Designing a minibinder against a tetratricopeptide repeat-containing protein

This site poses a problem of mixed chemistry. Aromatic and aliphatic side chains on the target's helices lie close to acids, amides and arginines, so a binder has to cover greasy surface while accommodating polar groups. The target is a tetratricopeptide repeat-containing protein, possibly one domain of it, and the binder has 93 residues. All structures and outcomes here are computed, and none is measured.

Target sequence: MIMDNFIKSLDSDHPPSPISIYLQALWYDAKGNWEQAHQLVQDIETAEGSLIHAYLHRKEGDIANAGYWYRRAGKLLPEISLKQEWENIVKAFLL

Starting binder: SIVDRAVEEVNKLVEVGEEEGVDEETIEKFKEVKEIVEEIKEEYEEAGEINEEIVELAERAIDVMDAIVHKDFSHELKDIFHRLYGLLLMIVQ

Computed backbone of the complex, before any changes:
Amino acid sequence: MIMDNFIKSLDSDHPPSPISIYLQALWYDAKGNWEQAHQLVQDIETAEGSLIHAYLHRKEGDIANAGYWYRRAGKLLPEISLKQEWENIVKAFLL
Amino acid sequence: SIVDRAVEEVNKLVEVGEEEGVDEETIEKFKEVKEIVEEIKEEYEEAGEINEEIVELAERAIDVMDAIVHKDFSHELKDIFHRLYGLLLMIVQ
Repeated sequence: MIMDNFIKSLDSDHPPSPISIYLQALWYDAKGNWEQAHQLVQDIETAEGSLIHAYLHRKEGDIANAGYWYRRAGKLLPEISLKQEWENIVKAFLL
Repeated sequence: SIVDRAVEEVNKLVEVGEEEGVDEETIEKFKEVKEIVEEIKEEYEEAGEINEEIVELAERAIDVMDAIVHKDFSHELKDIFHRLYGLLLMIVQ
């Protein structure tokens, strides 16, 4: 699946299927359902899950909590916009 | 300030940990972190800025938290714990 198709899928009521749980979380976040996105990744201990978890806390403004999860993902707190980070993460998972 | 926020979060950590009845080793570690954070606050009030002693204290607090970071906490307690951890990381960096 390419980025343009993933973006177009946001016009639908359901995420594309099949896609990874990581892409599902990013899809729900883009739909404005932060709670569903958070619930999908909150117990995932992988670097990938930690990165999305960190992004969600940065988006809600809990920067200290986000910092913990960025560390678990092996990343520094990003200086780019939330939109650019979302796009970068989605692009990485689509490749 | 980051220090004042750390004091607030460590107080919540102990309070919620006691309310949930976490095991004795865990609550002792929470209280140990609280003592270190209180020392950070005292040094910060005297120095007026984050200095090397405060950074060393924050590193020690992180070491204590690392001993229990993988315990199965409630989601509420996890949020408090991770937020406090993140505040200490901000002090160290």

The starting design meets the target mainly through its fourth helix. Every change is made to the binder, on the best design so far, and each variant is compared with that design.

1. Carrying His75 to Gln, Leu87 to Glu, Leu89 to Thr and Met90 to Ser, the binder is greatly impaired in predicted binding. His75 originally touches target Gln42 and hydrogen-bonds to target Asp43, while the leucines and methionine cover target Ala64, Arg71 and Ile63. The variant has no reliable pose. Making so much nonpolar surface polar may be the cause, though no single change can be blamed.

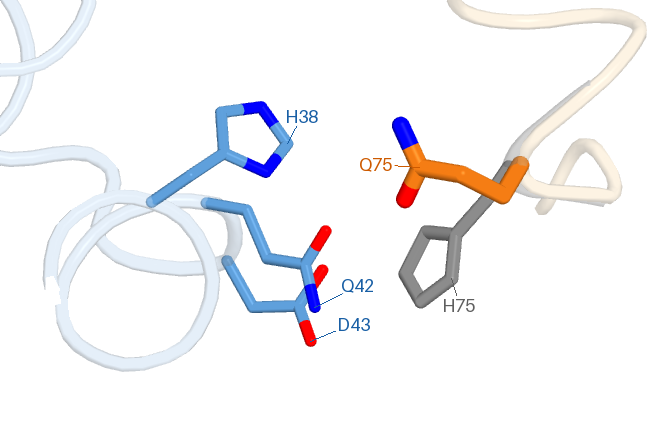
His75 to Gln, overlaid on the earlier pose near target His38, Gln42 and Asp43, with the old side chain gray, the new one orange and target residues blue. The close-ups each come from a single predicted structure, whose polar contacts are dashed; the text counts only contacts that most of the models share.

2. Tyr85 to Arg with Leu87 to Asp seems to diminish predicted affinity sharply. The old side chains rest on target Tyr68 and Ala64, and the new complex cannot be placed with confidence. Arginine might be repelled by target Arg71, and aspartate is a poor partner for an alanine's methyl group.

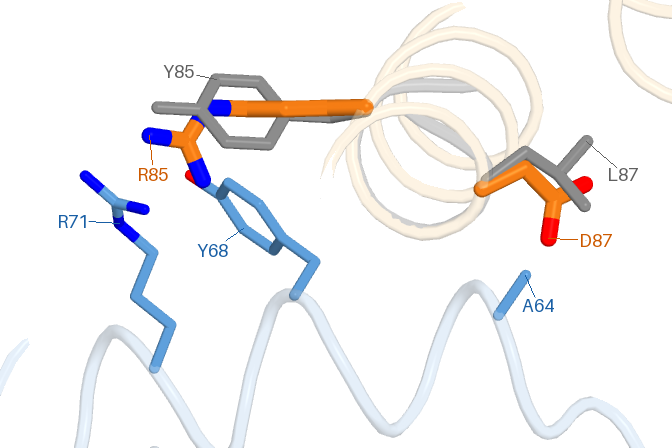
Tyr85 to Arg and Leu87 to Asp, overlaid on the earlier pose near target Ala64, Tyr68 and Arg71.

3. I'd call Val69 to Glu with His82 to Ala a predicted winner for binding the target. Loop residue 69 leaves target Tyr68. Residue 82 gives up its hydrogen bond to that tyrosine and its contact with target Trp69, and now sits against target Asn65 and Tyr68. Binder Arg83 loses some packing, but binder His70 and Phe81 engage target Tyr68, and binder Tyr85 hydrogen-bonds to target Arg71. The smaller side chain plausibly lets the helix settle better. Both changes are carried forward.

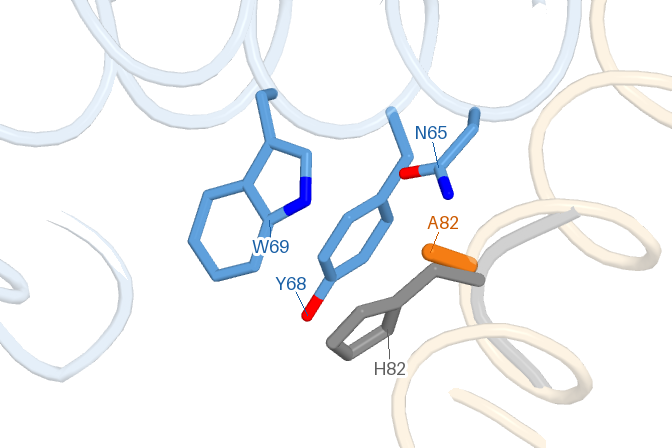
His82 to Ala beside target Asn65, Tyr68 and Trp69.

4. Tyr85 to Glu and Leu87 to Val on the binder leave predicted binding about flat. Glutamate still contacts target Tyr68 and replaces the tyrosine's packing and hydrogen bond at target Arg71 with a salt bridge. The shorter valine only grazes target Ala64, while binder Arg83 gains packing on target Asp62 and Asn65. Gains and losses may cancel, and neither change is kept.

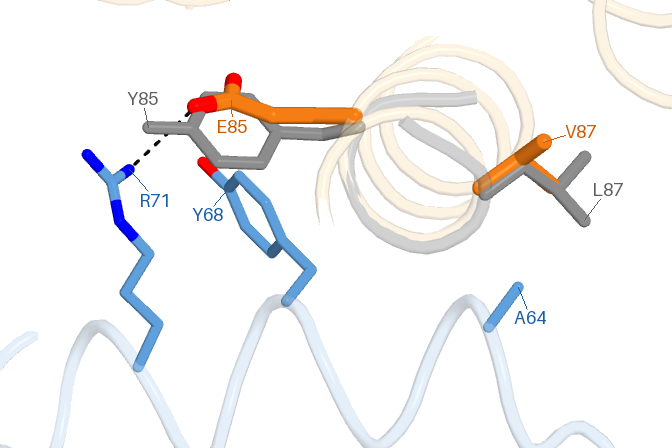
Tyr85 to Glu and Leu87 to Val near target Ala64, Tyr68 and Arg71.

5. Once Phe73 to Lys and Leu87 to His are introduced, the modelled interaction strengthens. Loop residue 73 makes no lasting target contact in either form, and histidine covers target Ala64 as leucine does. Binder Arg83 gains packing on target Asp62 and Asn65, but it also does so in variant 4, so the contacts do not fully explain the gain. Both changes are kept.

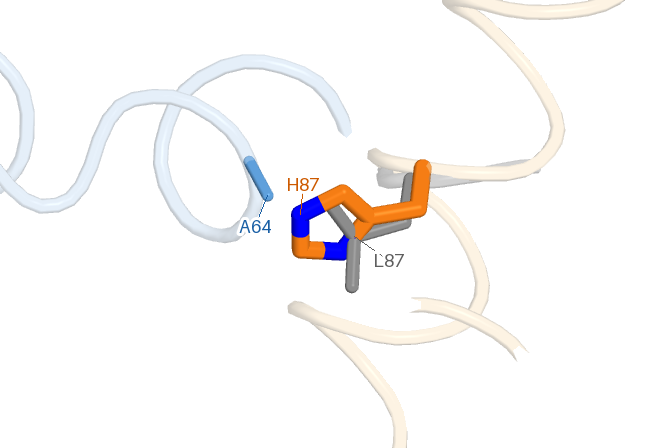
Leu87 to His beside target Ala64.

6. Ile62 to Leu, Asp63 to Glu, Ala82 to His and His87 to Leu bring a probable large impairment in predicted binding. The first two, in helix 3, end up without steady target contact, and residue 87 stays on target Ala64. His82 reaches target Trp69 but leaves target Asn65. Although binder Lys71 gains contact with target Glu45, binder Phe81 comes off target Tyr68 and binder Arg83 off target Asn65. Bulk at 82 may be displacing its neighbors.

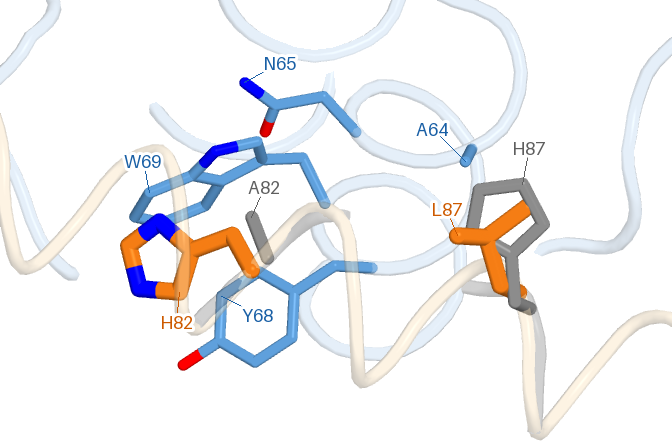
Ala82 to His and His87 to Leu near target Ala64, Asn65, Tyr68 and Trp69.

7. Carrying Lys71 to Tyr and Ala82 to Asp, the binder is expected to bind far more weakly. The loop lysine only brushes target Glu45, whereas the alanine lies against target Asn65 and Tyr68. No dependable pose emerges. Stripping water from a carboxylate at 82 would be costly, though the tyrosine may contribute too.

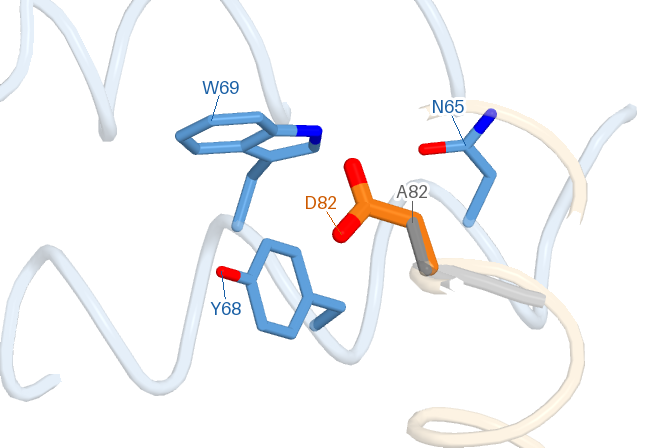
Ala82 to Asp, overlaid on the earlier pose near target Asn65, Tyr68 and Trp69.

8. Thr26 to Val, Ile40 to Met, Asp72 to Pro and Leu84 to Val together seem to enhance predicted affinity. These residues, in helix 2, a loop and helix 4, have no steady target contact before or after, and binder His70 loses its hydrogen bond to target Tyr68. The contacts do not explain this result, although a stiffer loop or better internal packing might. All four changes are carried forward.

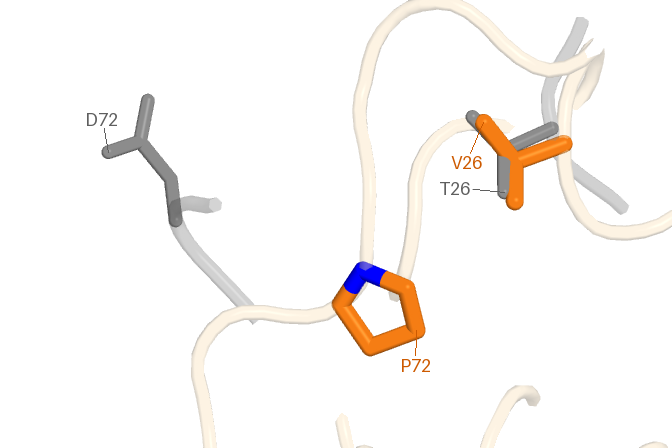
Thr26 to Val and Asp72 to Pro, with no target residue close enough to be drawn.

9. I'd call His75 to Thr, Ala82 to Tyr, Tyr85 to Phe and Leu89 to Glu a predicted loser by a wide margin. Thr75 hydrogen-bonds to target Gln42, Glu89 forms salt bridges with target Arg71 and Arg72, and the backbone of binder Asp79 bonds to target Asn65. However, Tyr82 trades target Asn65 for Trp69, and Phe85, lacking a hydroxyl, lets go of target Arg71. Binder Phe81, Arg83 and Met90 also lose packing. The new polar bonds apparently cannot repay the poorer fit.

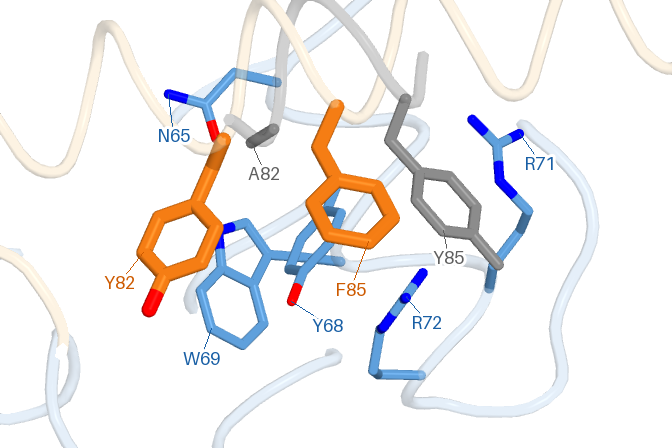
Ala82 to Tyr and Tyr85 to Phe near target Asn65, Tyr68, Trp69, Arg71 and Arg72.

10. Met40 to Ile and Ala82 to His on the binder send computed binding far down. Residue 40 remains off the interface. His82 keeps target Asn65 and Tyr68 and adds Trp69, yet binder Phe81 again loses target Tyr68. Crowding at 82 is the likelier explanation, though an indirect effect of residue 40 remains possible.

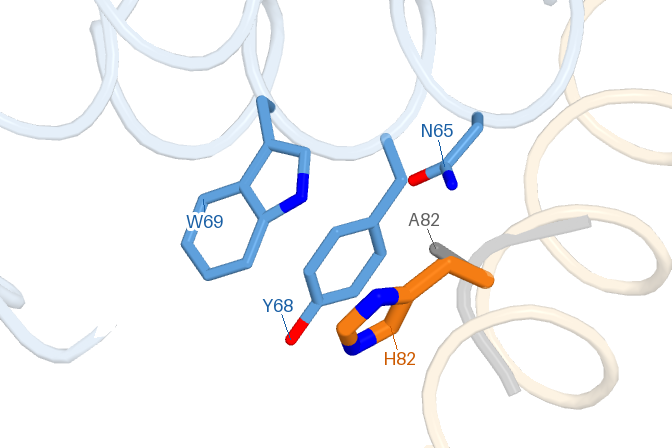
Ala82 to His beside target Asn65, Tyr68 and Trp69.

11. Once Arg83 to His and Gln93 to Val are introduced, the predicted interaction weakens. Arginine lies across target Asp62, Ala64 and Asn65 and forms a salt bridge with the aspartate. The shorter, mostly neutral histidine offers a hydrogen bond instead and misses target Ala64. Terminal residue 93 loses a faint touch on target Leu76, and binder Ala82 and Met90 come off target Asn65 and Ile63, respectively. Reach and charge at 83 probably both matter.

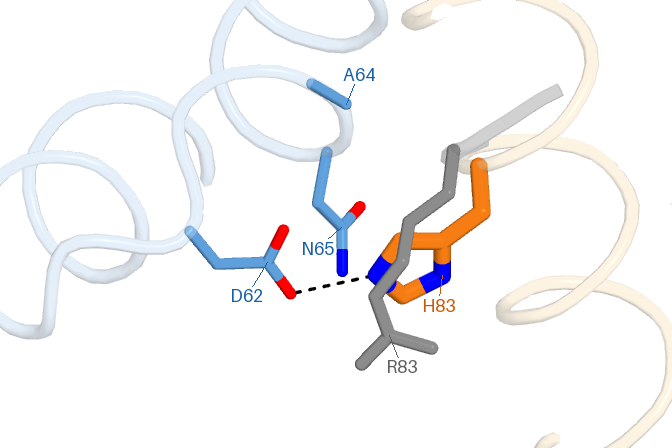
Arg83 to His near target Asp62, Ala64 and Asn65.

12. Asp66 to Asn with Ala82 to Thr amounts to a probable severe loss in modelled binding. Asp66, in helix 3, only skims target Arg71, but its charge may still help. Threonine is branched and less suited to a helix than alanine, so it may fit badly against target Asn65 and Tyr68. The pose is too uncertain to test either idea.

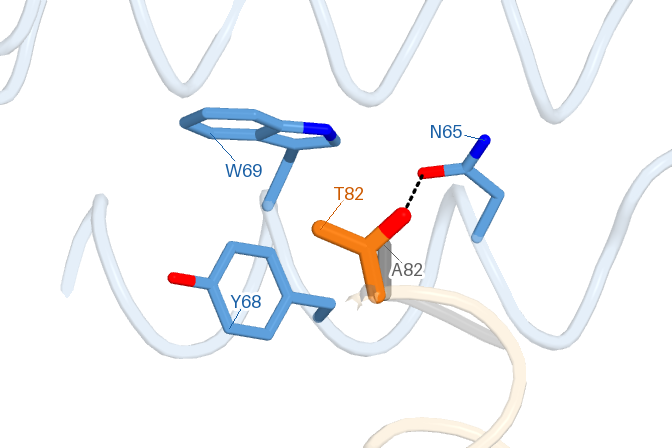
Ala82 to Thr near target Asn65, Tyr68 and Trp69.

13. Carrying Lys78 to Arg, Ala82 to Ser, Arg83 to Tyr and Leu89 to Glu, the binder is heavily impaired in predicted binding. The original residues form salt bridges with target Asp43 and Asp62 and pack against target Asn65, Tyr68 and Arg71. With no credible pose, the cause is open, but tyrosine cannot replace the positive charge at 83.

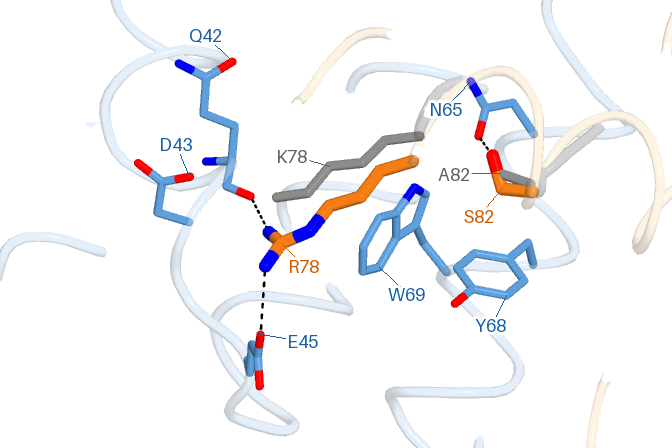
Ala82 to Ser and Lys78 to Arg near target Gln42, Asp43, Glu45, Asn65, Tyr68 and Trp69.

14. Lys71 to Arg, Arg83 to Leu, Tyr85 to Phe and Met90 to Val seem to diminish predicted affinity greatly. Binder residue 71, previously near target Arg72, stays positive. The other changes remove the charge that pairs with target Asp62, the hydroxyl facing target Arg71, and some of the reach toward target Ile63 and Ala64. Any could matter, and no trustworthy pose is found.

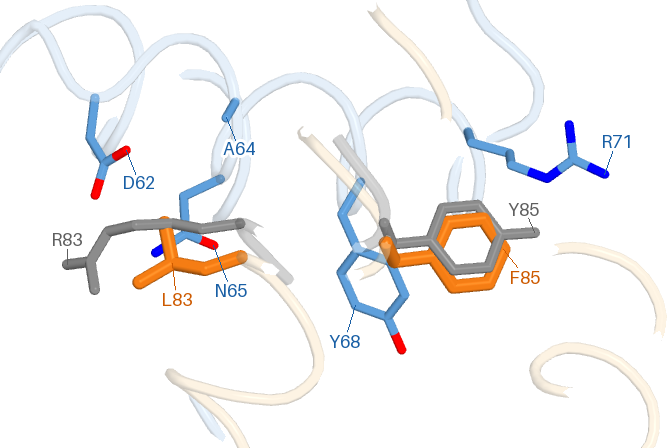
Arg83 to Leu and Tyr85 to Phe near target Asp62, Ala64, Asn65, Tyr68 and Arg71.

15. I'd call Lys78 to Gln, Phe81 to Leu, Ala82 to Gly and His87 to Tyr a heavy loser in predicted binding. Gln78 forfeits the salt bridge with target Asp43, Leu81 and Gly82 hardly reach target Tyr68, and binder Tyr85 loses target Arg71. Tyr87 still covers target Ala64. The interface seems to loosen, hinting that residue 82 can also be too small.

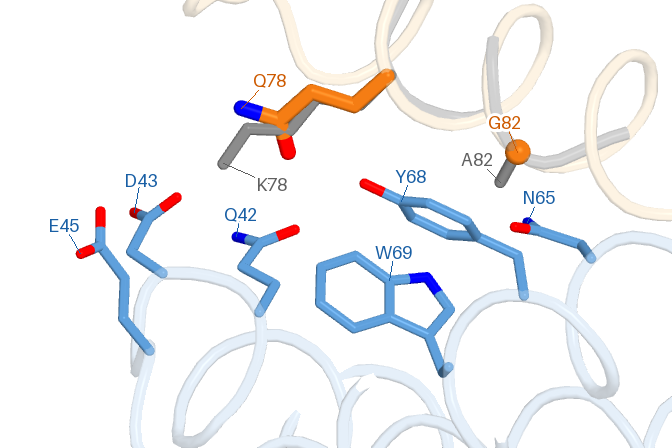
Ala82 to Gly and Lys78 to Gln near target Gln42, Asp43, Glu45, Asn65, Tyr68 and Trp69.

16. His75 to Ser and Ala82 to His on the binder take predicted binding steeply down. Serine retains only a light touch on target Gln42. His82 again adds target Trp69, while binder Phe81 leaves target Tyr68 and binder Tyr85 loses its hydrogen bond to target Arg71. This too is consistent with crowding at 82.

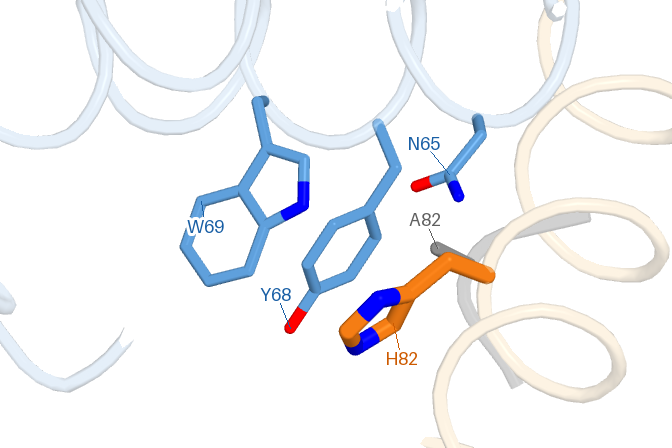
Ala82 to His near target Asn65, Tyr68 and Trp69.

The best design overall is variant 8, which includes the changes from variants 3 and 5. It has a confidently modelled interface and is predicted to bind far better than the start.

Final binder: SIVDRAVEEVNKLVEVGEEEGVDEEVIEKFKEVKEIVEEMKEEYEEAGEINEEIVELAERAIDVMDAIEHKPKSHELKDIFARVYGHLLMIVQ

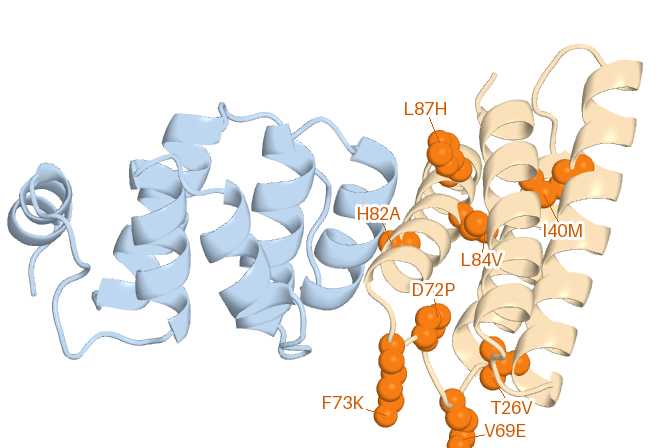
The final complex, with the target pale blue, the binder pale orange and side chains that differ from the start as orange spheres.

The predictions favor a fourth helix that fits closely around target Tyr68, with alanine at binder position 82 and the aromatic rings of binder Phe81 and Tyr85 alongside. Every variant that replaces this alanine fares far worse, although each carries other changes too. Binder Tyr85 also hydrogen-bonds to target Arg71, and glutamate appears tolerable in its place.

Around this center, the predictions favor long, positive side chains, with binder Lys78 facing target Asp43 and binder Arg83 facing target Asp62. Binder His75 and Asp79 meet the amides of target Gln42 and Asn65. Binder His87 and Met90 cover target Ala64, the methionine also reaches target Ile63, and binder Leu89 lies along target Arg71. The predictions argue against acids at binder position 87, loss of the charge at 83, and bulky residues at 82, which reach target Trp69 but appear to cost binder Phe81 its hold on target Tyr68.